Nanobody designs against a Bacillaceae UPF0435 protein

Target, UPF0435 protein SAMN05421781_0225: MSLEQANRDNLDYMITDLQKKLQIVNVSVMKPEHFDVDQYHEIKEIYDMVDSKNNISVSEMQAIVSELGHLRKG

Starting nanobody (VHH): EVQLVESGGGLVKPGGSLRLSCAASGFTFGYLRMAWFRQAPGKEREFVSKILGGGIKDYADSVKGRFTISRDNAKNSLYLQMNSLRAEDTAVYYCARRYYDYGEENHIWGQGTLVTVSS

This is the structural model for those sequences.
């Protein structure tokens, strides 16, 4: 799957896949509609780093969720 | 508005260690995307390491396992611990704040600190 195009479908895919990779129990804090395509590259950088890792610690997951919370639409 | 000042460079023997520091001023340091780059004589500036706002770290393959990036948000400081230094690590090392504008990655650069690895 190519995530090189900055579009809504790719952004929604990344957010949904991040929910799974970060083992988010309460998905209401990180829904695709909370993010604008203008934030695509910031989110893709997080996604690519998470996707490249075999293991992410609990503290890393919490830090990533916190950063995504700062990127949500205002 | 953001100012970045690197320090800690110097002359070191192969196999040695140095710790670079980067002091940031002008706003809250936490959650900023920060990086180290380096530029050897006659070469283009190249990526060394980055750290995201949440603390995820990444490294160029050439330094992975030898260099460690870290940050201290209370001191508004970014660090690069460089171990097992080699002659090819000789370069001016730059601290950078990374951000996206109009879909393109942009940087605010420090002035750099020289690291020379030589016998």
């Amino acid at each position: 799957m190519s995530l090189e195009q900055a579009n809504r479908d790719n952004l929604d895919y990344m957010i949904t896949d991040l929910q799974k990779k970060l083992q988010i129990v309460n998905v209401s804090v990180m829904k695709p509609e909370h993010f604008d395509v203008d934030q695509y590259h910031e989110i893709k950088e997080i996604y690519d780093m998470v996707d490249s890792k075999n293991n992410i610690s609990v503290s890393e997951m919490q830090a990533i969720v916190s950063e995504l919370g700062h990127l949500r639409k205002g | 508005e953001v100012q970045l000042v690197e320090s800690g460079g110097g002359l070191v023997k192969p196999g040695g260690s140095l710790r670079l520091s980067c002091a940031a001023s002008g706003f809250t340091f936490g959650y900023l995307r920060m990086a180290w780059f380096r530029q050897a004589p006659g070469k283009e500036r190249e990526f060394v390491s980055k750290i995201l706002g949440g603390g995820i770290k990444d490294y160029a393959d050439s330094v992975k396992g030898r260099f460690t990036i870290s940050r201290d948000n209370a001191k508004n400081s970014l660090y690069l611990q460089m171990n097992s230094l080699r002659a090819e690590d000789t370069a001016v090392y730059y601290c950078a704040r990374r951000y996206y504008d109009y879909g393109e990655e942009n940087h605010i650069w420090g002035q750099g600190t020289l690291v020379t690895v030589s016998s």

The site was a mostly helical surface of the target, where acidic Glu42, Glu45 and Glu67 lay alongside hydrophobic Met49 and Ile64 and the rings of His41 and His70. At the start, binder Arg33, Lys50 and Arg98 formed salt bridges with target Glu45, and the backbone of binder Gly53 and Gly54 hydrogen-bonded to target Glu67. Residues are numbered sequentially along each chain, not by an antibody scheme.

All structures and outcomes here were computed, not measured. Each design mutated the reference, meaning the best binder so far.

With Y31I in CDR1 and Y100R in CDR3, predicted affinity fell. Binder Tyr31 had rested against target His70, while Tyr100 had lain on target His41 and Glu42 and hydrogen-bonded to Glu45. The variant could not be placed reliably, and losing either ring may have mattered.

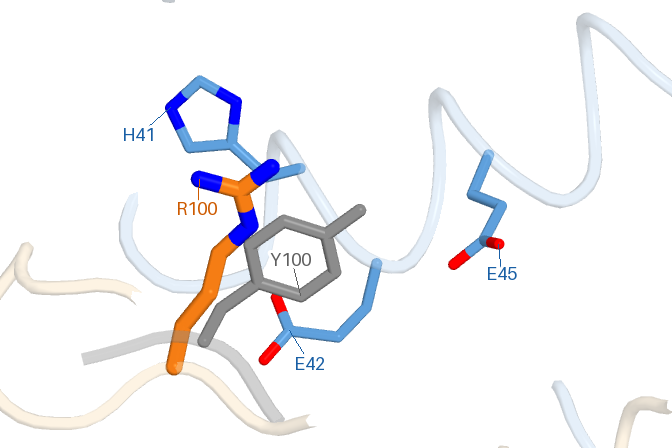
Y100R overlaid on the earlier pose, with the old side chain gray, the new one orange, and target His41, Glu42 and Glu45 blue. Each close-up shows one of several predicted models, with close polar atoms joined by dashes; the text follows the consensus of the predictions, so the two can differ.

R98Y and Y102G, both in CDR3, ranked higher and were carried forward. Binder Tyr98 replaced the salt bridge to target Glu45 with a hydrogen bond and packing, while position 102 had no lasting contact before or after. Binder Leu52 also gained packing on target Glu67, and Tyr100 on Glu45. A snugger fit around the glutamates may explain the gain, though neither mutation was tested alone.

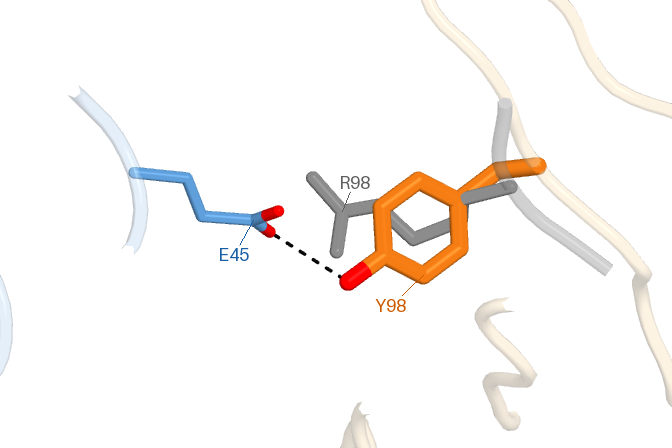
R98Y beside target Glu45.

G54Q in CDR2 with G103T in CDR3 scored below the new reference. Binder Gly54 had offered its backbone to target Glu67, and Gly103 had only grazed target His41. No dependable pose emerged to explain the drop.

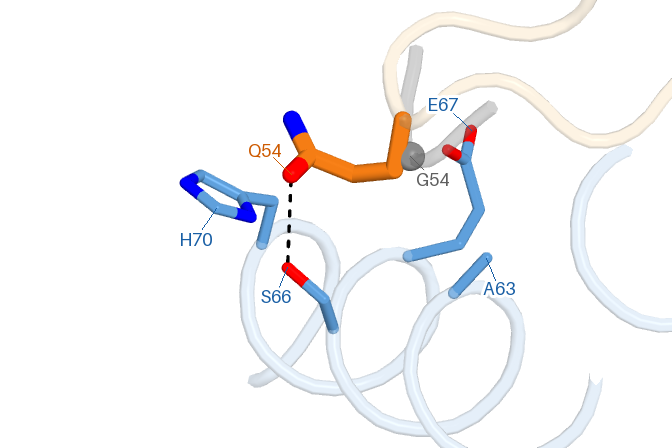
G54Q with target Ala63, Ser66, Glu67 and His70.

Y31G with G103L was predicted to be deleterious. Removing the binder's Tyr31 side chain cost a hydrogen bond to target Ser66 and packing on His70, while Leu103 made no more of target His41 than glycine had. The lost ring was a plausible cause, but the leucine could have contributed.

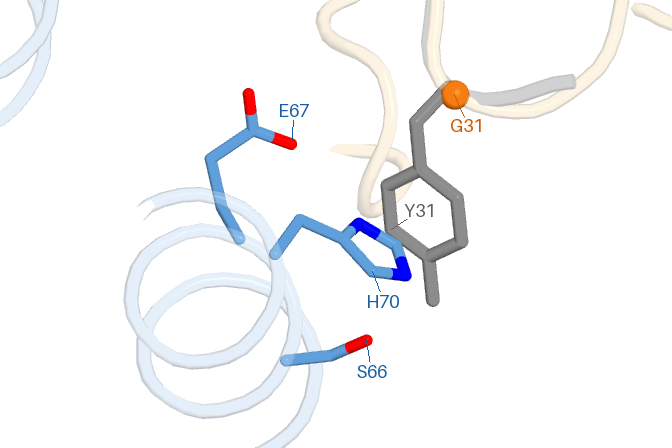
Y31G near target Ser66, Glu67 and His70.

Predicted affinity fell sharply with Y100T alone. The binder's tyrosine had spanned target His41, Glu42 and Glu45, and without it the model found no convincing pose. Threonine keeps a hydroxyl but was probably too short to cover that surface or reach Glu45.

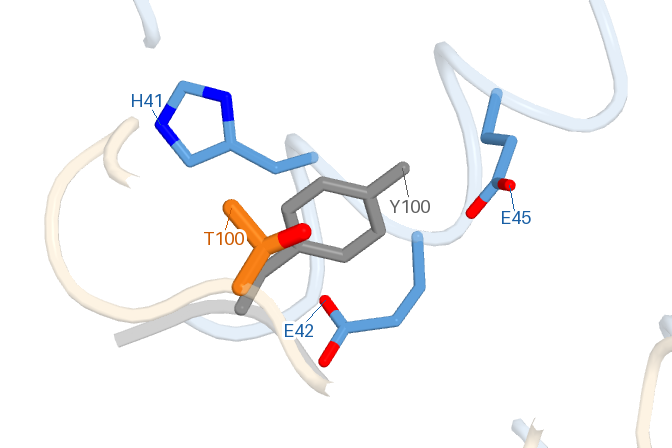
Y100T facing target His41, Glu42 and Glu45.

The design carrying G54N and G103N ranked far lower. Its placement was uncertain, so the fate of the backbone hydrogen bond from binder position 54 to target Glu67 was unknown. Glycine allows turns that other residues resist, and either loop might have been disturbed.

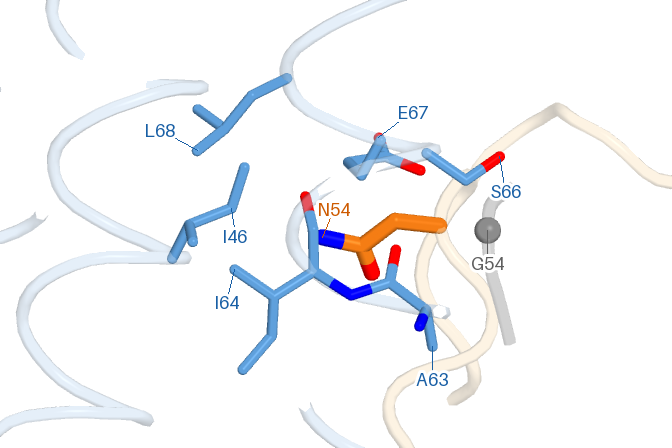
G54N overlaid on the earlier pose, among target residues including Ala63, Ile64, Ser66 and Glu67.

I56L in CDR2 raised predicted affinity and joined the reference. The binder's isoleucine had touched target Ile46, Met49, Ala63, Ile64 and Glu67. Leucine kept Met49 and Ile64 and reached Glu60, while binder Lys50 gained packing on Met49. Moving the side chain's branch outward may have suited the shape of this hydrophobic patch.

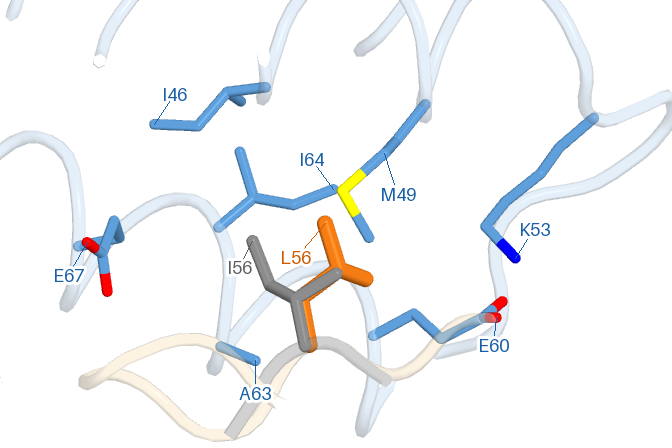
I56L among target residues including Ile46, Met49, Glu60 and Ile64.

R33S in CDR1 with L52V in CDR2 scored far below the reference. Binder Arg33 had formed salt bridges with target Glu45 and Glu67 and a hydrogen bond to the Glu42 backbone, and Leu52 had leaned on target Met49 and Glu67. No reliable pose remained, perhaps because both side chains were shortened and a complementary charge was removed.

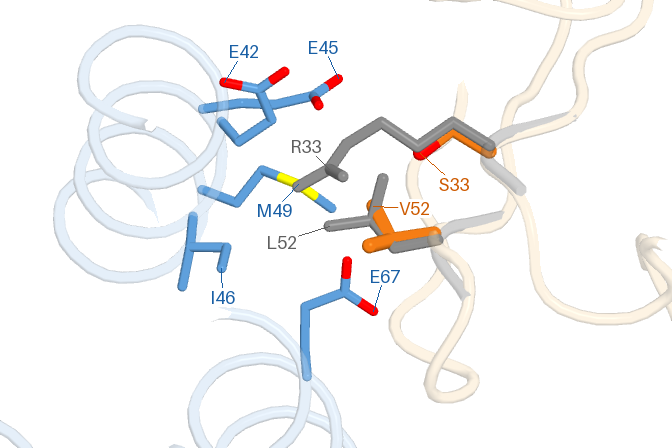
R33S and L52V overlaid on the earlier pose, near target Glu42, Glu45, Met49 and Glu67.

K50Y in CDR2 was predicted to be strongly deleterious. The tyrosine lay against target Glu45 but gave up lysine's salt bridge there and its contact with Met49. Binder Tyr31 also lost its bond to target Ser66, and Arg33 its bonds to Glu67 and the Glu42 backbone. The result suggested that a positive charge suited position 50.

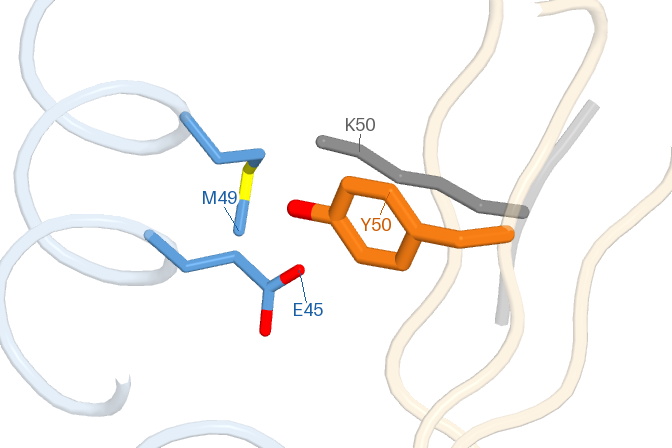
K50Y beside target Glu45 and Met49.

Y100L ranked lower. Leucine still covered target His41, Glu42 and Glu45 but could not hydrogen-bond to Glu45. Binder Tyr31 and Arg33 lost the same bonds as in the previous design, although Arg33 gained packing on Glu45. The milder penalty than with threonine suggested that bulk supplied part of tyrosine's value.

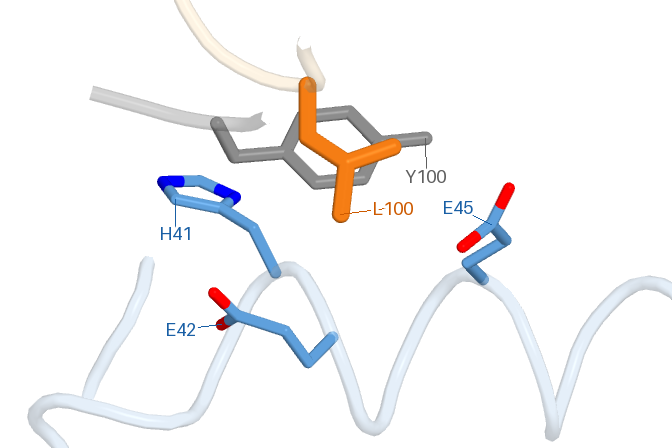
Y100L against target His41, Glu42 and Glu45.

Combining R33S and Y100D made predicted affinity fall steeply, and the complex could not be modelled with confidence. The binder had lost both an arginine and a ring that engaged target Glu42 and Glu45, and the added aspartate would probably be repelled by those glutamates.

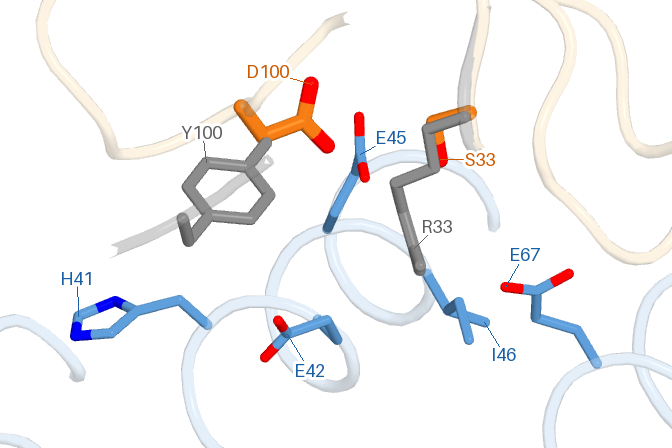
R33S and Y100D overlaid on the earlier pose, near target His41, Glu42, Glu45 and Glu67.

Y31S with K50L ranked far lower. Binder Ser31 hardly reached target His70, and Leu50 kept contact with target Met49 but had no salt bridge to Glu45. Binder Arg33 again lost its bonds to target Glu67 and the Glu42 backbone, and binder Lys64 came near the like charge of target Lys53. This fitted a need for Lys50 without isolating it.

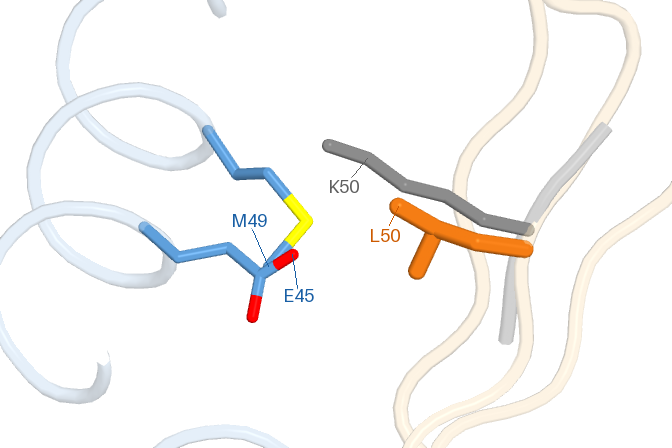
K50L beside target Glu45 and Met49.

G54T and Y98F together scored far below the reference. Phenylalanine lacks the hydroxyl with which binder Tyr98 presumably bonded to target Glu45, and threonine may have strained the backbone next to target Glu67. Without a trustworthy pose, both ideas remained conjecture.

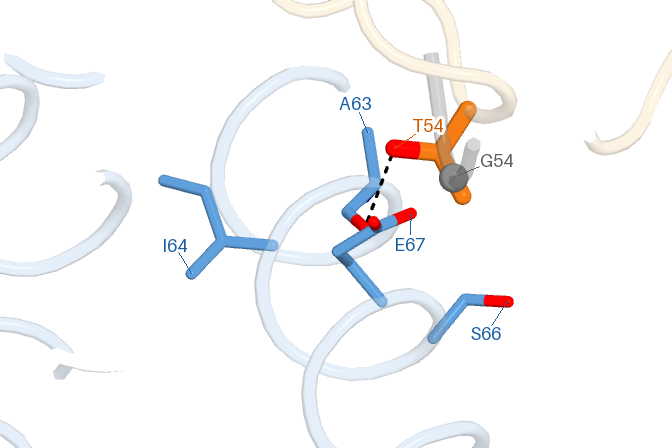
G54T with target Ala63, Ile64, Ser66 and Glu67.

With G53P and G54M in CDR2, predicted affinity rose, and this design became the reference. Binder Pro53 settled against target His70, and Met54 lay along Ser66, Glu67 and His70 while keeping its backbone bond to Glu67. The backbones of binder Gly55 and Leu56 now bonded to that glutamate too. These gains apparently outweighed the loss of bonds from binder position 53 to target Glu67, Tyr31 to Ser66, and Arg33 to Glu42 and Glu67. Glycine was therefore not essential at 54, although methionine's effect could not be separated from proline's.

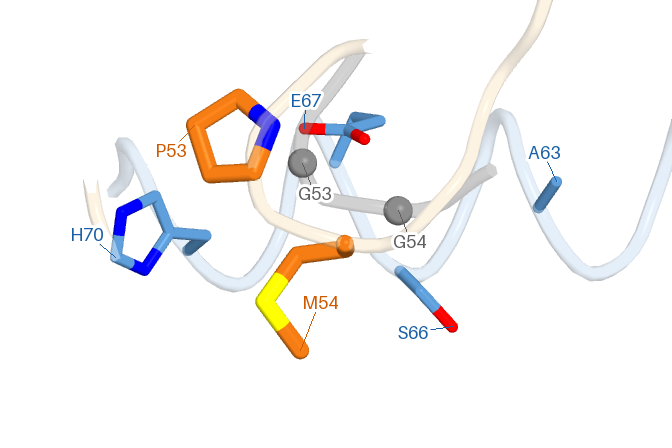
G53P and G54M with target Ala63, Ser66, Glu67 and His70.

G103L with H107E, both in CDR3, was predicted to be strongly deleterious. Neither new side chain held a target contact, but binder Tyr100 lost its hold on target Glu45, and Arg33 its packing on Glu42. The harm seemed indirect, perhaps through loop shape or added negative charge.

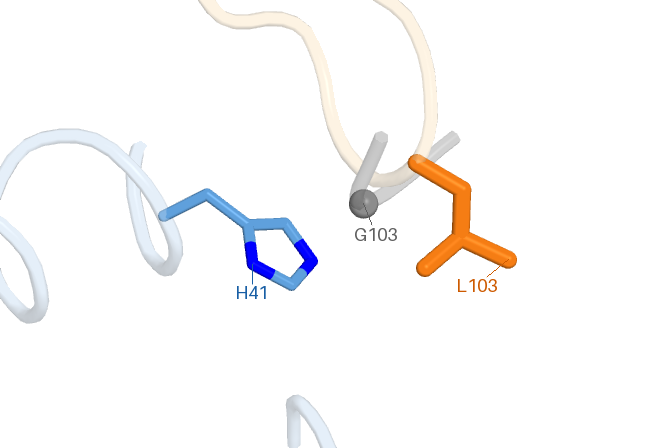
G103L near target His41.

K57T in CDR2 was predicted to be neutral and was not kept. Both side chains merely brushed target Met49, and a new contact between binder Leu52 and target Ile46 brought no evident benefit.

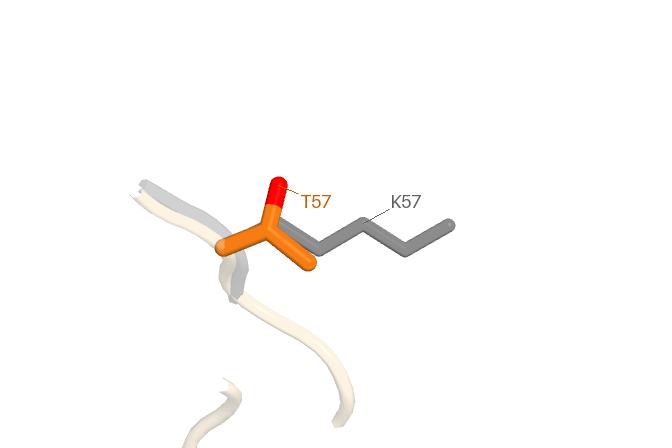
K57T, with no target residue close enough to draw.

N106K in CDR3 ranked about level with the reference, which stayed unchanged. Neither residue engaged the target steadily, so positive charge without a partner appeared to add little.

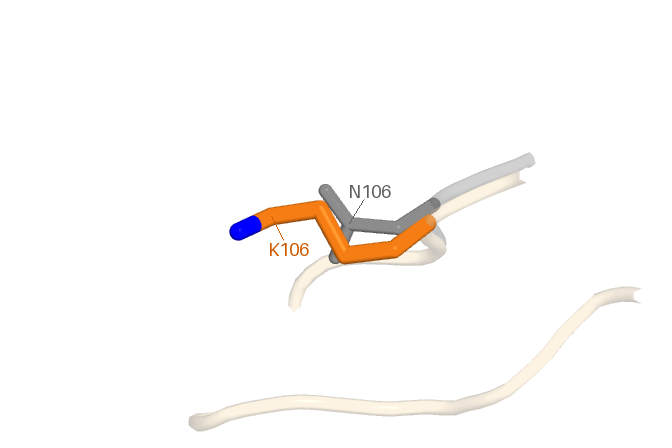
N106K, with no target residue within drawing range.

P53Y lowered predicted affinity. Tyrosine still lay on target His70 and restored a backbone bond to Glu67, but binder Tyr31 lost its own contact with His70. The larger ring may have displaced Tyr31, or proline's rigidity may have helped to shape the loop.

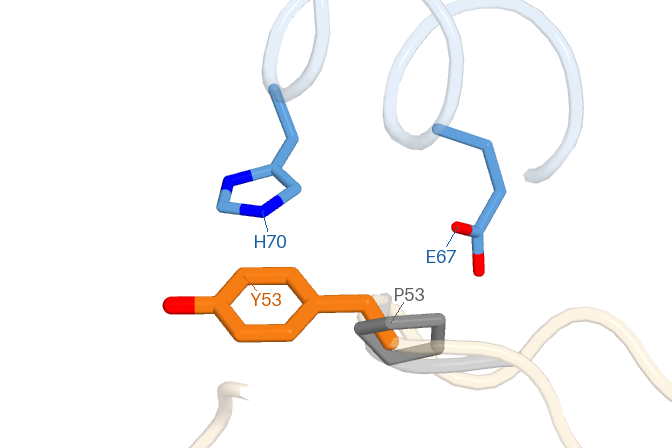
P53Y beside target Glu67 and His70.

D101E with G103L, both in CDR3, scored below the reference. Binder Asp101 had made no stable contact, whereas the longer Glu101 approached the like charge of target Asp48. Leu103 was out of touch with target His41, and binder Tyr100 lost its contacts with target Glu42 and Glu45. Repulsion, a shifted loop or both could have been responsible.

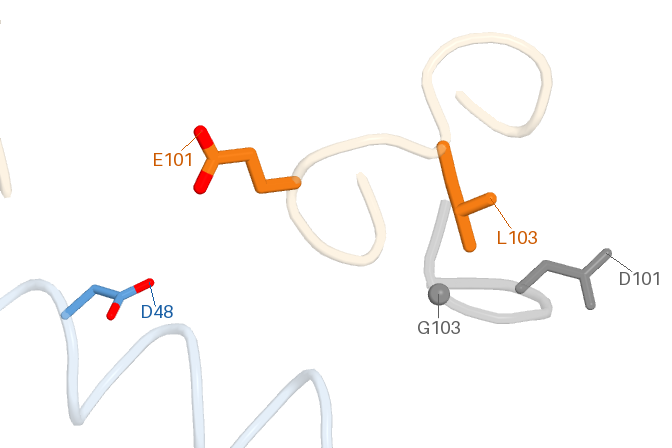
D101E and G103L near target Asp48, with the old binder overlaid on the new pose.

The best design overall carried G53P, G54M, I56L, R98Y and Y102G: EVQLVESGGGLVKPGGSLRLSCAASGFTFGYLRMAWFRQAPGKEREFVSKILPMGLKDYADSVKGRFTISRDNAKNSLYLQMNSLRAEDTAVYYCARYYYDGGEENHIWGQGTLVTVSS

It ranked far higher than the starting nanobody, and its interface was predicted with moderate confidence.

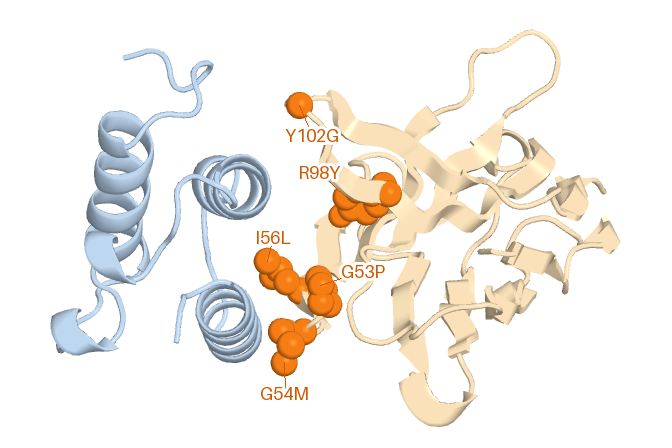
The final complex, with the target pale blue, the binder pale orange and side chains that differ from the start as orange spheres.

Against this target, the predictions favored surrounding its Glu45 with positive side chains at binder positions 33 and 50 and tyrosines able to pack and hydrogen-bond at 98 and 100. Single mutations supported Lys50 and Tyr100 most directly. The preferred binder covered the target's Met49 and Ile64 patch with leucines at 52 and 56, met target His70 with Tyr31 and the Pro53 and Met54 pair, and presented its CDR2 backbone to target Glu67. The predictions argued against shrinking binder Tyr100 or replacing Lys50 with an uncharged residue. Less certainly, because these mutations came only in pairs, they also disfavored removing Tyr31 or Arg33, replacing Gly103, and bringing acidic CDR3 side chains toward this acidic surface.